# Minibinder interface chemistry against immunity protein 21

The target is immunity protein 21 of a polymorphic toxin system from Streptomycetaceae.

Target sequence: MSGASIVSGRGHTDGMSASSVTAADASHTSPVWVESMGGPLIVIPVSALVAWHGCTETGVMAGDATAPDDYDRACAVDDLAGVITVGENGAQALVLSDEPATSCYLPEHRAFLRWLAADSEAELKAAAQAVLADPATEWEECGTWVSDGPAVLMDSAEAGSELEIEYPGGGMPDQAPVPLPAGRWKVRATHTKADEENWVGLVQLLPTES

Starting binder sequence: MKLKFSSEEYKKVVERLIKYLEENVTDEEQAEHVATYREMFEAAKKLKDPKPAYARVKALIEKFFKKFDLDFPYHLLN

This is the structural model for those sequences.
Amino acid sequence: MSGASIVSGRGHTDGMSASSVTAADASHTSPVWVESMGGPLIVIPVSALVAWHGCTETGVMAGDATAPDDYDRACAVDDLAGVITVGENGAQALVLSDEPATSCYLPEHRAFLRWLAADSEAELKAAAQAVLADPATEWEECGTWVSDGPAVLMDSAEAGSELEIEYPGGGMPDQAPVPLPAGRWKVRATHTKADEENWVGLVQLLPTES
Amino acid sequence: MKLKFSSEEYKKVVERLIKYLEENVTDEEQAEHVATYREMFEAAKKLKDPKPAYARVKALIEKFFKKFDLDFPYHLLN
Repeated sequence: MSGASIVSGRGHTDGMSASSVTAADASHTSPVWVESMGGPLIVIPVSALVAWHGCTETGVMAGDATAPDDYDRACAVDDLAGVITVGENGAQALVLSDEPATSCYLPEHRAFLRWLAADSEAELKAAAQAVLADPATEWEECGTWVSDGPAVLMDSAEAGSELEIEYPGGGMPDQAPVPLPAGRWKVRATHTKADEENWVGLVQLLPTES
Repeated sequence: MKLKFSSEEYKKVVERLIKYLEENVTDEEQAEHVATYREMFEAAKKLKDPKPAYARVKALIEKFFKKFDLDFPYHLLN
């Protein structure tokens, strides 16, 4: 994106021009980090958001007879990531499992970066790039995700229809755009201790080949 | 791999939030929701792996504040 620096506390009200964004500046732009309230994060195609209802008061309490709600289904994923259905028309969402970890989407790698441990975003991102480049990295295969286009990274407890509704105290539910072509994506995931201070979670989307 | 947030930490937060609501909610409709959260929390404590159930109750409580346009007591999250 050309021209924008977003770090001004009052910039837009005093007529300050958007800062220029070059290719180098874009590579230093902070990603949008998403934090859940305690459950898994989920990636849902924009077209399917209205069909994701999040958690409800009538959901299953781990083996209760009540039918599971959408949040229960996300919580049932026990791999590092997993694919579940959304709604009744075959749409699919990608669950980022194994406890809540603040996560972002890295479009240049088609990967979600999960902050397991690091002192800074810069150190975590550098460690993530090393993990992605290292052929010795141990990846878990987490299935195939079919998506019809762009998606949203969000808290699985939220309803998709409520992402645009402000909290009473202000602010919007955490969410990040996932610009993604329609396709069939092989999902692989890793939790890697890159070094003593940097523990990296990654969930990567790979195009399938025929 | 280690997770940063323990089941015991979730439990403490949820219990504080429920106690706060029990002490401050007077509206009959709102009180019915709070009673449901207490019931779910007590059931969650009996589970072998209660952390996802605690997280659900916390999420429902946060949605409750949003639904009824109430000021959230952020100091209770610590």

Every structure and every change in binding described here is a prediction, not a measurement.

## Binder helices 2 and 3 and the loop beyond

Round 1. The Y37->H variant is predicted to bind the target worse than its parent, the starting design. On binder helix 2, Y37 lies against target E57 and hydrogen-bonds to it. The smaller histidine keeps the hydrogen bond but gives up the packing, and binder L3 loses touch with target E99. These contacts alone do not establish the cause of the drop. Y37 stays.

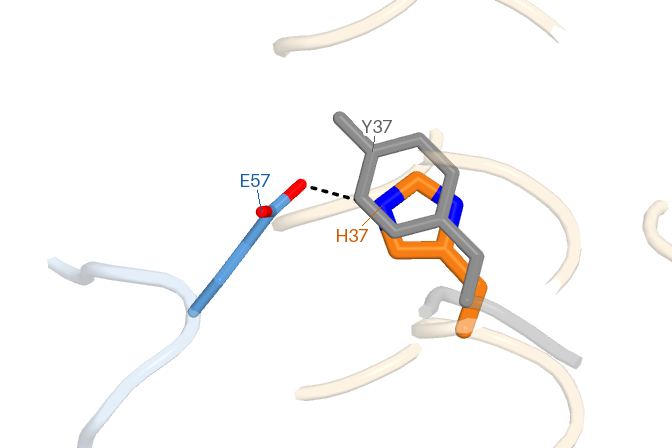
Y37->H beside target E57, with the old side chain in gray, the new one in orange and the target in blue. In every panel, a dashed line is a polar contact in that particular model; a bond that most other predictions lack is treated as absent in the text.

Round 2. Adding K58->Y to the binder should leave predicted binding about the same. K58, on helix 3, hydrogen-bonds to the backbone of target M37, whereas tyrosine rests against that methionine. The binder shifts, and its L3 again leaves target E99. One kind of contact may simply offset the other, and the mutation is not kept.

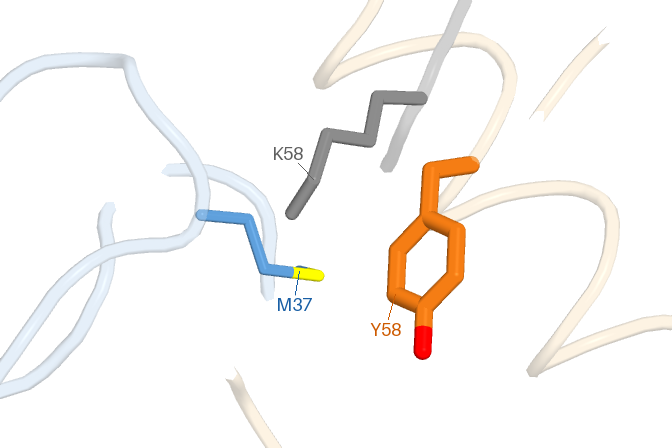
K58->Y beside target M37.

Round 3. The model says R56->K strengthens the interface with the target. R56, on helix 3, forms salt bridges with target D69 and D72, lies against G59 and Y71, and hydrogen-bonds to the backbone of T56 and V60. Lysine preserves both salt bridges and the Y71 contact, but now meets target C55 and bonds to the backbone of T58. Its compact charged tip may fit this acidic site better than arginine's broad guanidinium group. This variant becomes the parent.

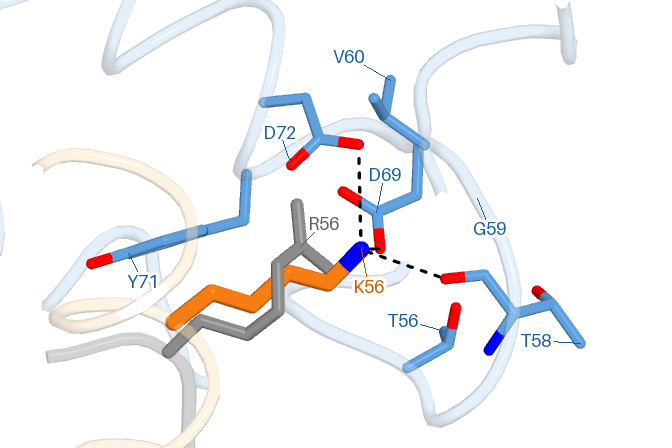
R56->K among target T56, T58, V60, D69, Y71 and D72.

Round 4. What D69->E in the binder does to predicted binding is weaken it. This loop aspartate has no lasting contact with the target, while glutamate, one carbon longer, reaches target G169. The binder repositions: its M1 and K63 meet target W199 and M37, respectively, and its H33 stops packing against target E57. The rearrangement may cost more than the new contacts return, and aspartate stays.

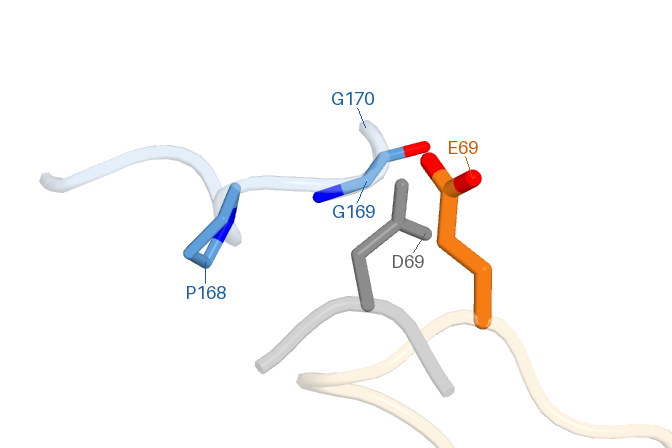
Binder D69->E near target P168, G169 and G170.

Round 5. The Y37->T variant is expected to bind about as well as the parent. The short threonine loses both interactions with target E57, and the binder shifts. Its Y10, T36 and M40 each lose a contact, while K56, K58 and A59 on helix 3 each gain one, which may compensate. Y37 is retained, but its hold on target E57 looks dispensable, so lost packing there is not enough to explain round 1.

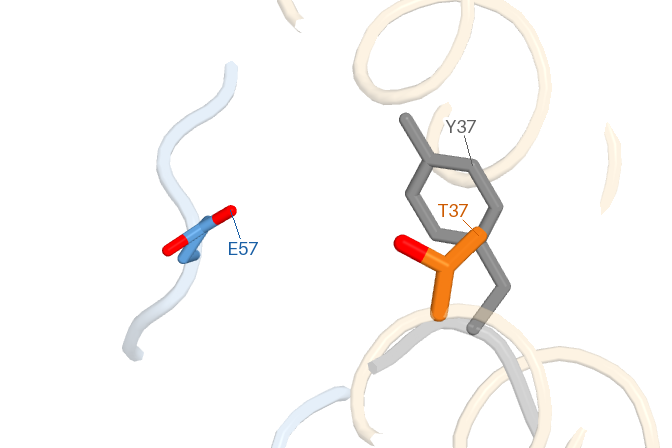
Y37->T beside target E57.

## Helix 3 against the target's C55 loop

Round 6. Adding K56->A to the binder should make predicted binding much weaker. The model can no longer place the binder reliably, so there are no new contacts to read. Alanine has neither the charge to pair with target D69 and D72 nor lysine's long stem to lie against C55 and Y71. The likely lesson is that K56 is an anchor, and it stays.

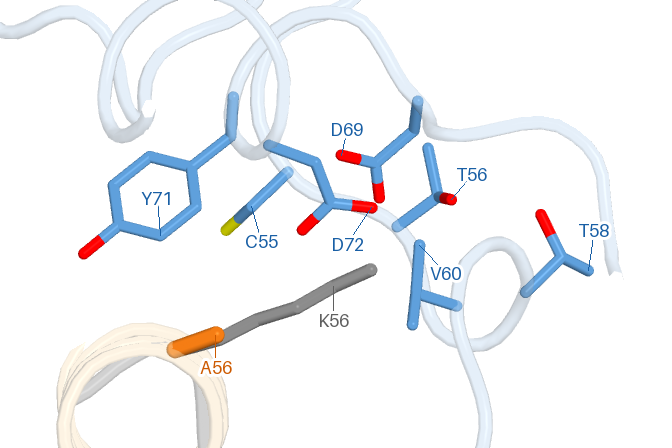
K56->A laid onto the parent's pose, with target C55, D69, Y71 and D72.

Round 7. The model says L60->H greatly weakens the interface. One helical turn from K56, binder L60 nestles against target C55, T56 and E57. With histidine, no dependable arrangement of the complex emerges. A flat, polar ring is probably a poor substitute for a branched hydrocarbon here, and the mutation is dropped.

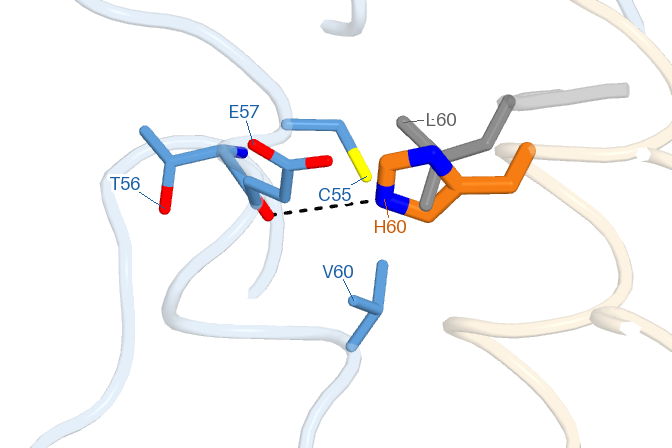
L60->H with target C55, T56, E57 and V60.

Round 8. What L60->Y does to computed binding is weaken it sharply. Again the binder's placement is uncertain. Tyrosine offers plenty of packing surface, but its long, rigid ring may not fit the space that leucine fills against target C55, T56 and E57. The parent is unchanged.

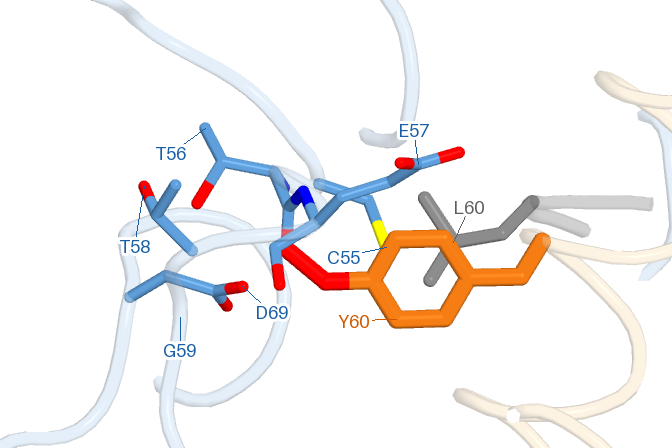
L60->Y with the target stretch from C55 to G59 and target D69.

Round 9. The L60->S variant is predicted to bind far worse. Serine only grazes target C55 and T56 and no longer reaches E57, against which binder H33 also stops packing. A small polar residue thus fares badly, as both rings do, suggesting that this site needs leucine's size and shape as well as its nonpolar surface. L60 stays.

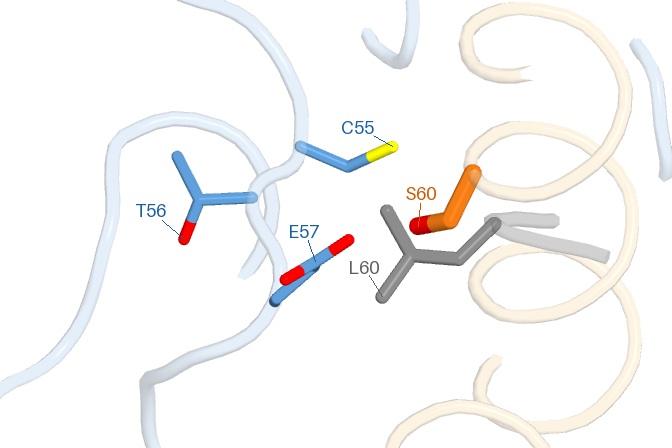
L60->S with target C55, T56 and E57.

## The interface from target M61 to P168

Round 10. Adding Y37->I, K46->I, E62->F and K67->R together should make little difference to predicted binding. Binder I37 lets go of target E57, and positions 46 and 67 have no persistent partner before or after. On helix 3, F62 keeps the glutamate's contact with target M37 and adds P168.

Elsewhere, the gains include a salt bridge from binder K66 to target E162, and the losses include packing between binder M40 and target M61. These may cancel, though no single mutation's effect can be separated. None is carried forward.

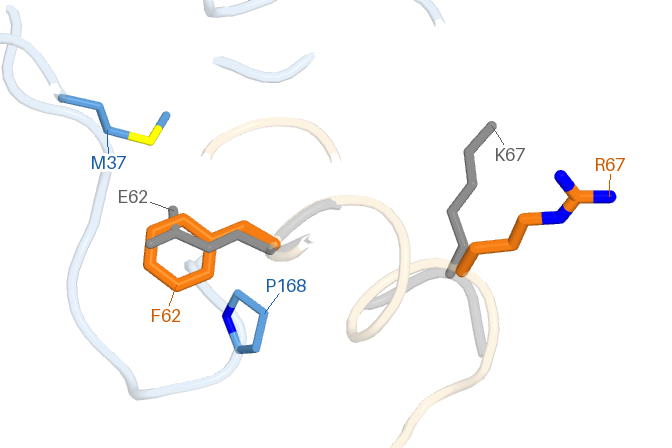
E62->F and K67->R with target M37 and P168, the parent laid onto the new pose.

Round 11. The model says H33->K, Y37->N, M40->Y and L47->F together severely weaken the interface. In the parent, H33 and Y37 hydrogen-bond to target E57, M40 leans on target M61, and loop residue L47 brushes that same methionine. The variant has no trustworthy bound structure. Changing both E57 partners while crowding M61 with rings may disrupt this face, but the blame cannot be divided. All four are dropped.

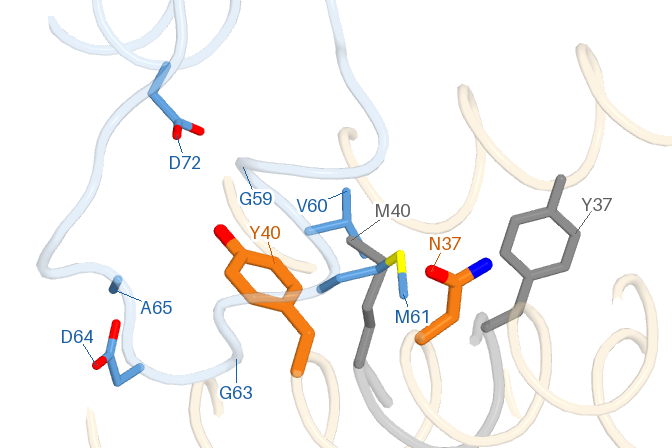
M40->Y and Y37->N near target G59, V60, M61 and D72.

Round 12. What M1->I, K56->F, K63->Y and K66->M do to predicted binding is weaken it drastically. The parent's M1 has no stable contact, but its K63 bonds to the backbone of target A157 and its K66 lies against Y167. The variant, which cannot be placed with confidence, removes three positive charges from helix 3. Losing the K56 salt bridges is a plausible cause, given round 6, although the other mutations may contribute. The parent stands.

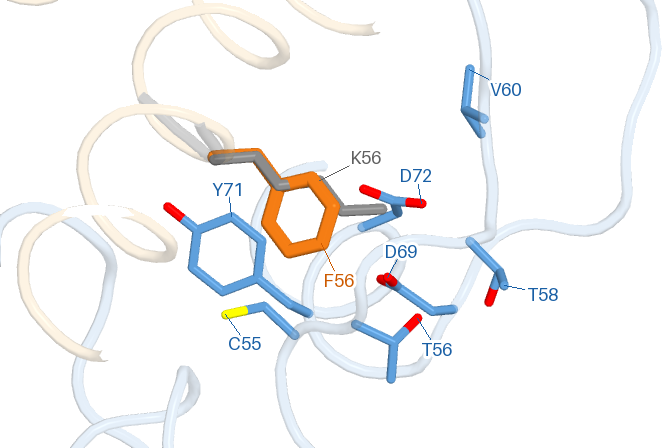
K56->F laid onto the parent's pose, with target C55, D69, Y71 and D72.

Round 13. The variant carrying A43->D, L60->P, K63->G and K67->T is expected to bind far worse, and its position on the target is unresolved. In the parent, A43 lightly touches target M61 and K67 has no regular partner. Proline removes the L60 side chain and a backbone hydrogen-bond donor, while glycine at 63 adds flexibility, so together they may destabilize helix 3. The set is discarded.

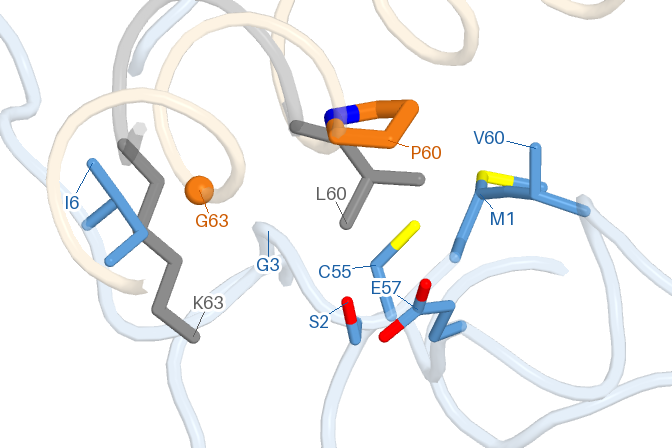
L60->P and K63->G with target C55, E57, V60 and residues at the target's N terminus.

Round 14. Adding L47->V, K56->R, K63->A and K66->Y should make modelled binding much weaker, and no reliable complex results. Arginine reverses round 3, yet the starting design adopts a bound pose with it, so that reversal seems an incomplete explanation. Replacing the lysines that meet target A157 and Y167, or shortening binder L47 beside target M61, may add to the loss. None is kept.

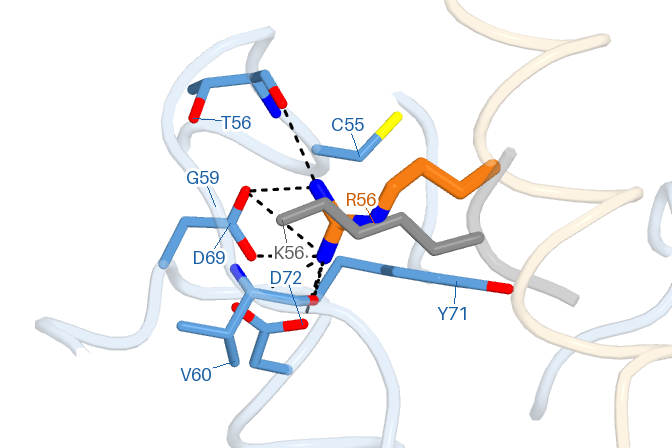
K56->R among target C55, T56, V60, D69, Y71 and D72.

Round 15. The model says L47->D weakens the interface. This loop leucine makes only glancing contact with target M61, whereas aspartate settles against A62. The contacts do not explain the loss, though an added negative charge could be unwelcome near an acidic target surface. L47 stays.

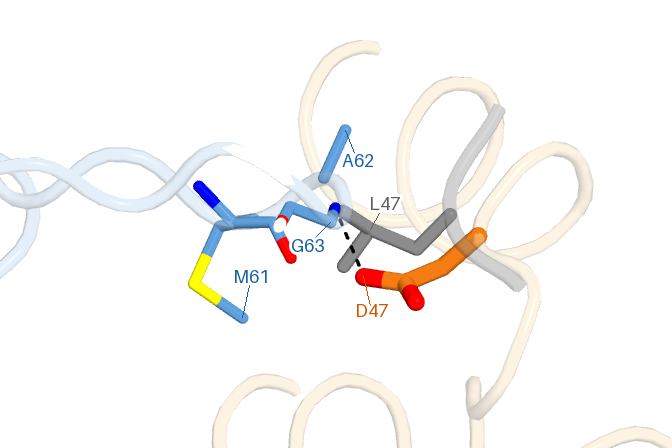
L47->D beside target M61, A62 and G63.

## The surface around target M37

Round 16. What E62->L does to predicted binding is strengthen it. Binder E62 sits against target M37, while leucine only skims M37 and P168. Binder K66 gains a hydrogen bond to the backbone of target I165, but Y10 and M40 each lose a contact. Closer packing is therefore not the evident cause. The benefit may come from removing a charge beside nonpolar residues, although F62 brings no net gain amid the other mutations of round 10. This variant becomes the parent.

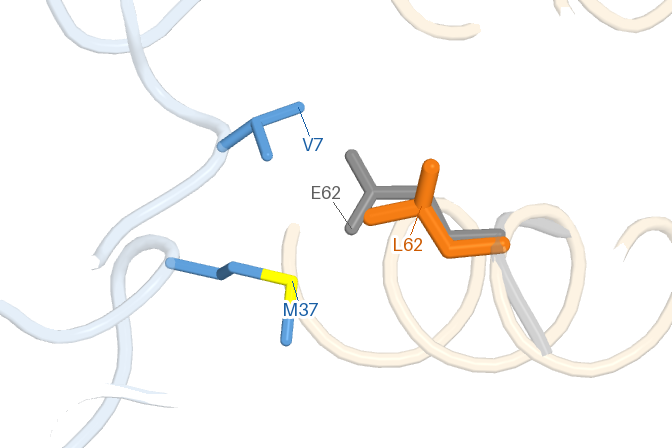
E62->L with target V7 and M37, the earlier binder laid onto the new pose.

Round 17. The variant carrying K4->N, K58->F, A59->L and K66->L is predicted to bind far better. In the binder's N-terminal loop, K4 forms a salt bridge with target E99, whereas N4 hydrogen-bonds to target E35 and the backbone of S36. F58 rests on target M37, where the parent's lysine has no lasting contact. L59 keeps alanine's contact with M37 and extends to target A157 and E158. L66 retains target P168 but releases I165 and Y167.

The binder also shifts, bringing its L3 against target M37 and Y167 and its M1 against G169, while its Y10 and A55 leave target G38. A fuller hydrophobic enclosure of M37 is a reasonable explanation, but the credit belongs to the four mutations jointly. All are kept.

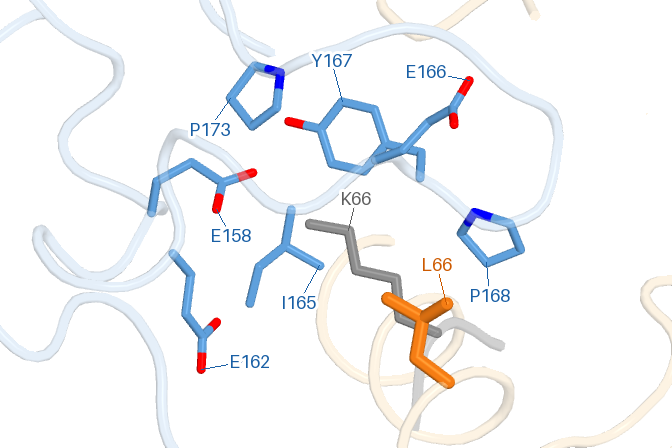
K66->L with target E158, E162, I165, Y167 and P168.

## The interface as a whole

The best design comes from round 17 and carries K4->N, R56->K, K58->F, A59->L, E62->L and K66->L. It is predicted to bind far better than the starting design, with a confidently modelled interface.

Final binder sequence: MKLNFSSEEYKKVVERLIKYLEENVTDEEQAEHVATYREMFEAAKKLKDPKPAYAKVFLLILKFFLKFDLDFPYHLLN

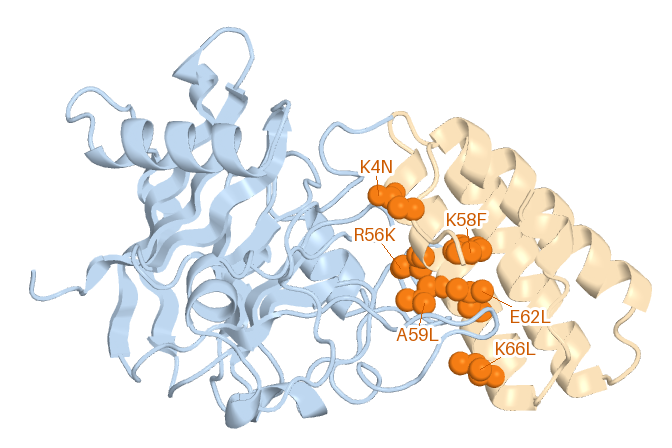
The final complex, with the target in pale blue, the binder in pale orange and side chains that differ from the start as orange spheres.

The predictions favor two anchors on binder helix 3. Position 56 needs a positive side chain, preferably lysine, to pair with target D69 and D72 while lying against C55 and Y71. Position 60 favors leucine against target C55, T56 and E57.

Around these anchors, the predictions favor nonpolar coverage: binder L3, F58 and L59 at target M37, and binder L62, F65, L66 and F72 at target P168. Of these residues, only L62 is tested alone. Polar contacts complete the modelled interface, with binder N4 at target E35 and S36, binder K63 at target E158 and E162, and binder H33 and Y37 at target E57, though threonine is tolerated at 37.

The predictions argue most strongly against removing the charge at binder position 56 or placing a ring or a small polar residue at 60. They also disfavor histidine at 37, aspartate at 47 and glutamate at 69, and helix-breaking residues in helix 3 are probably best avoided.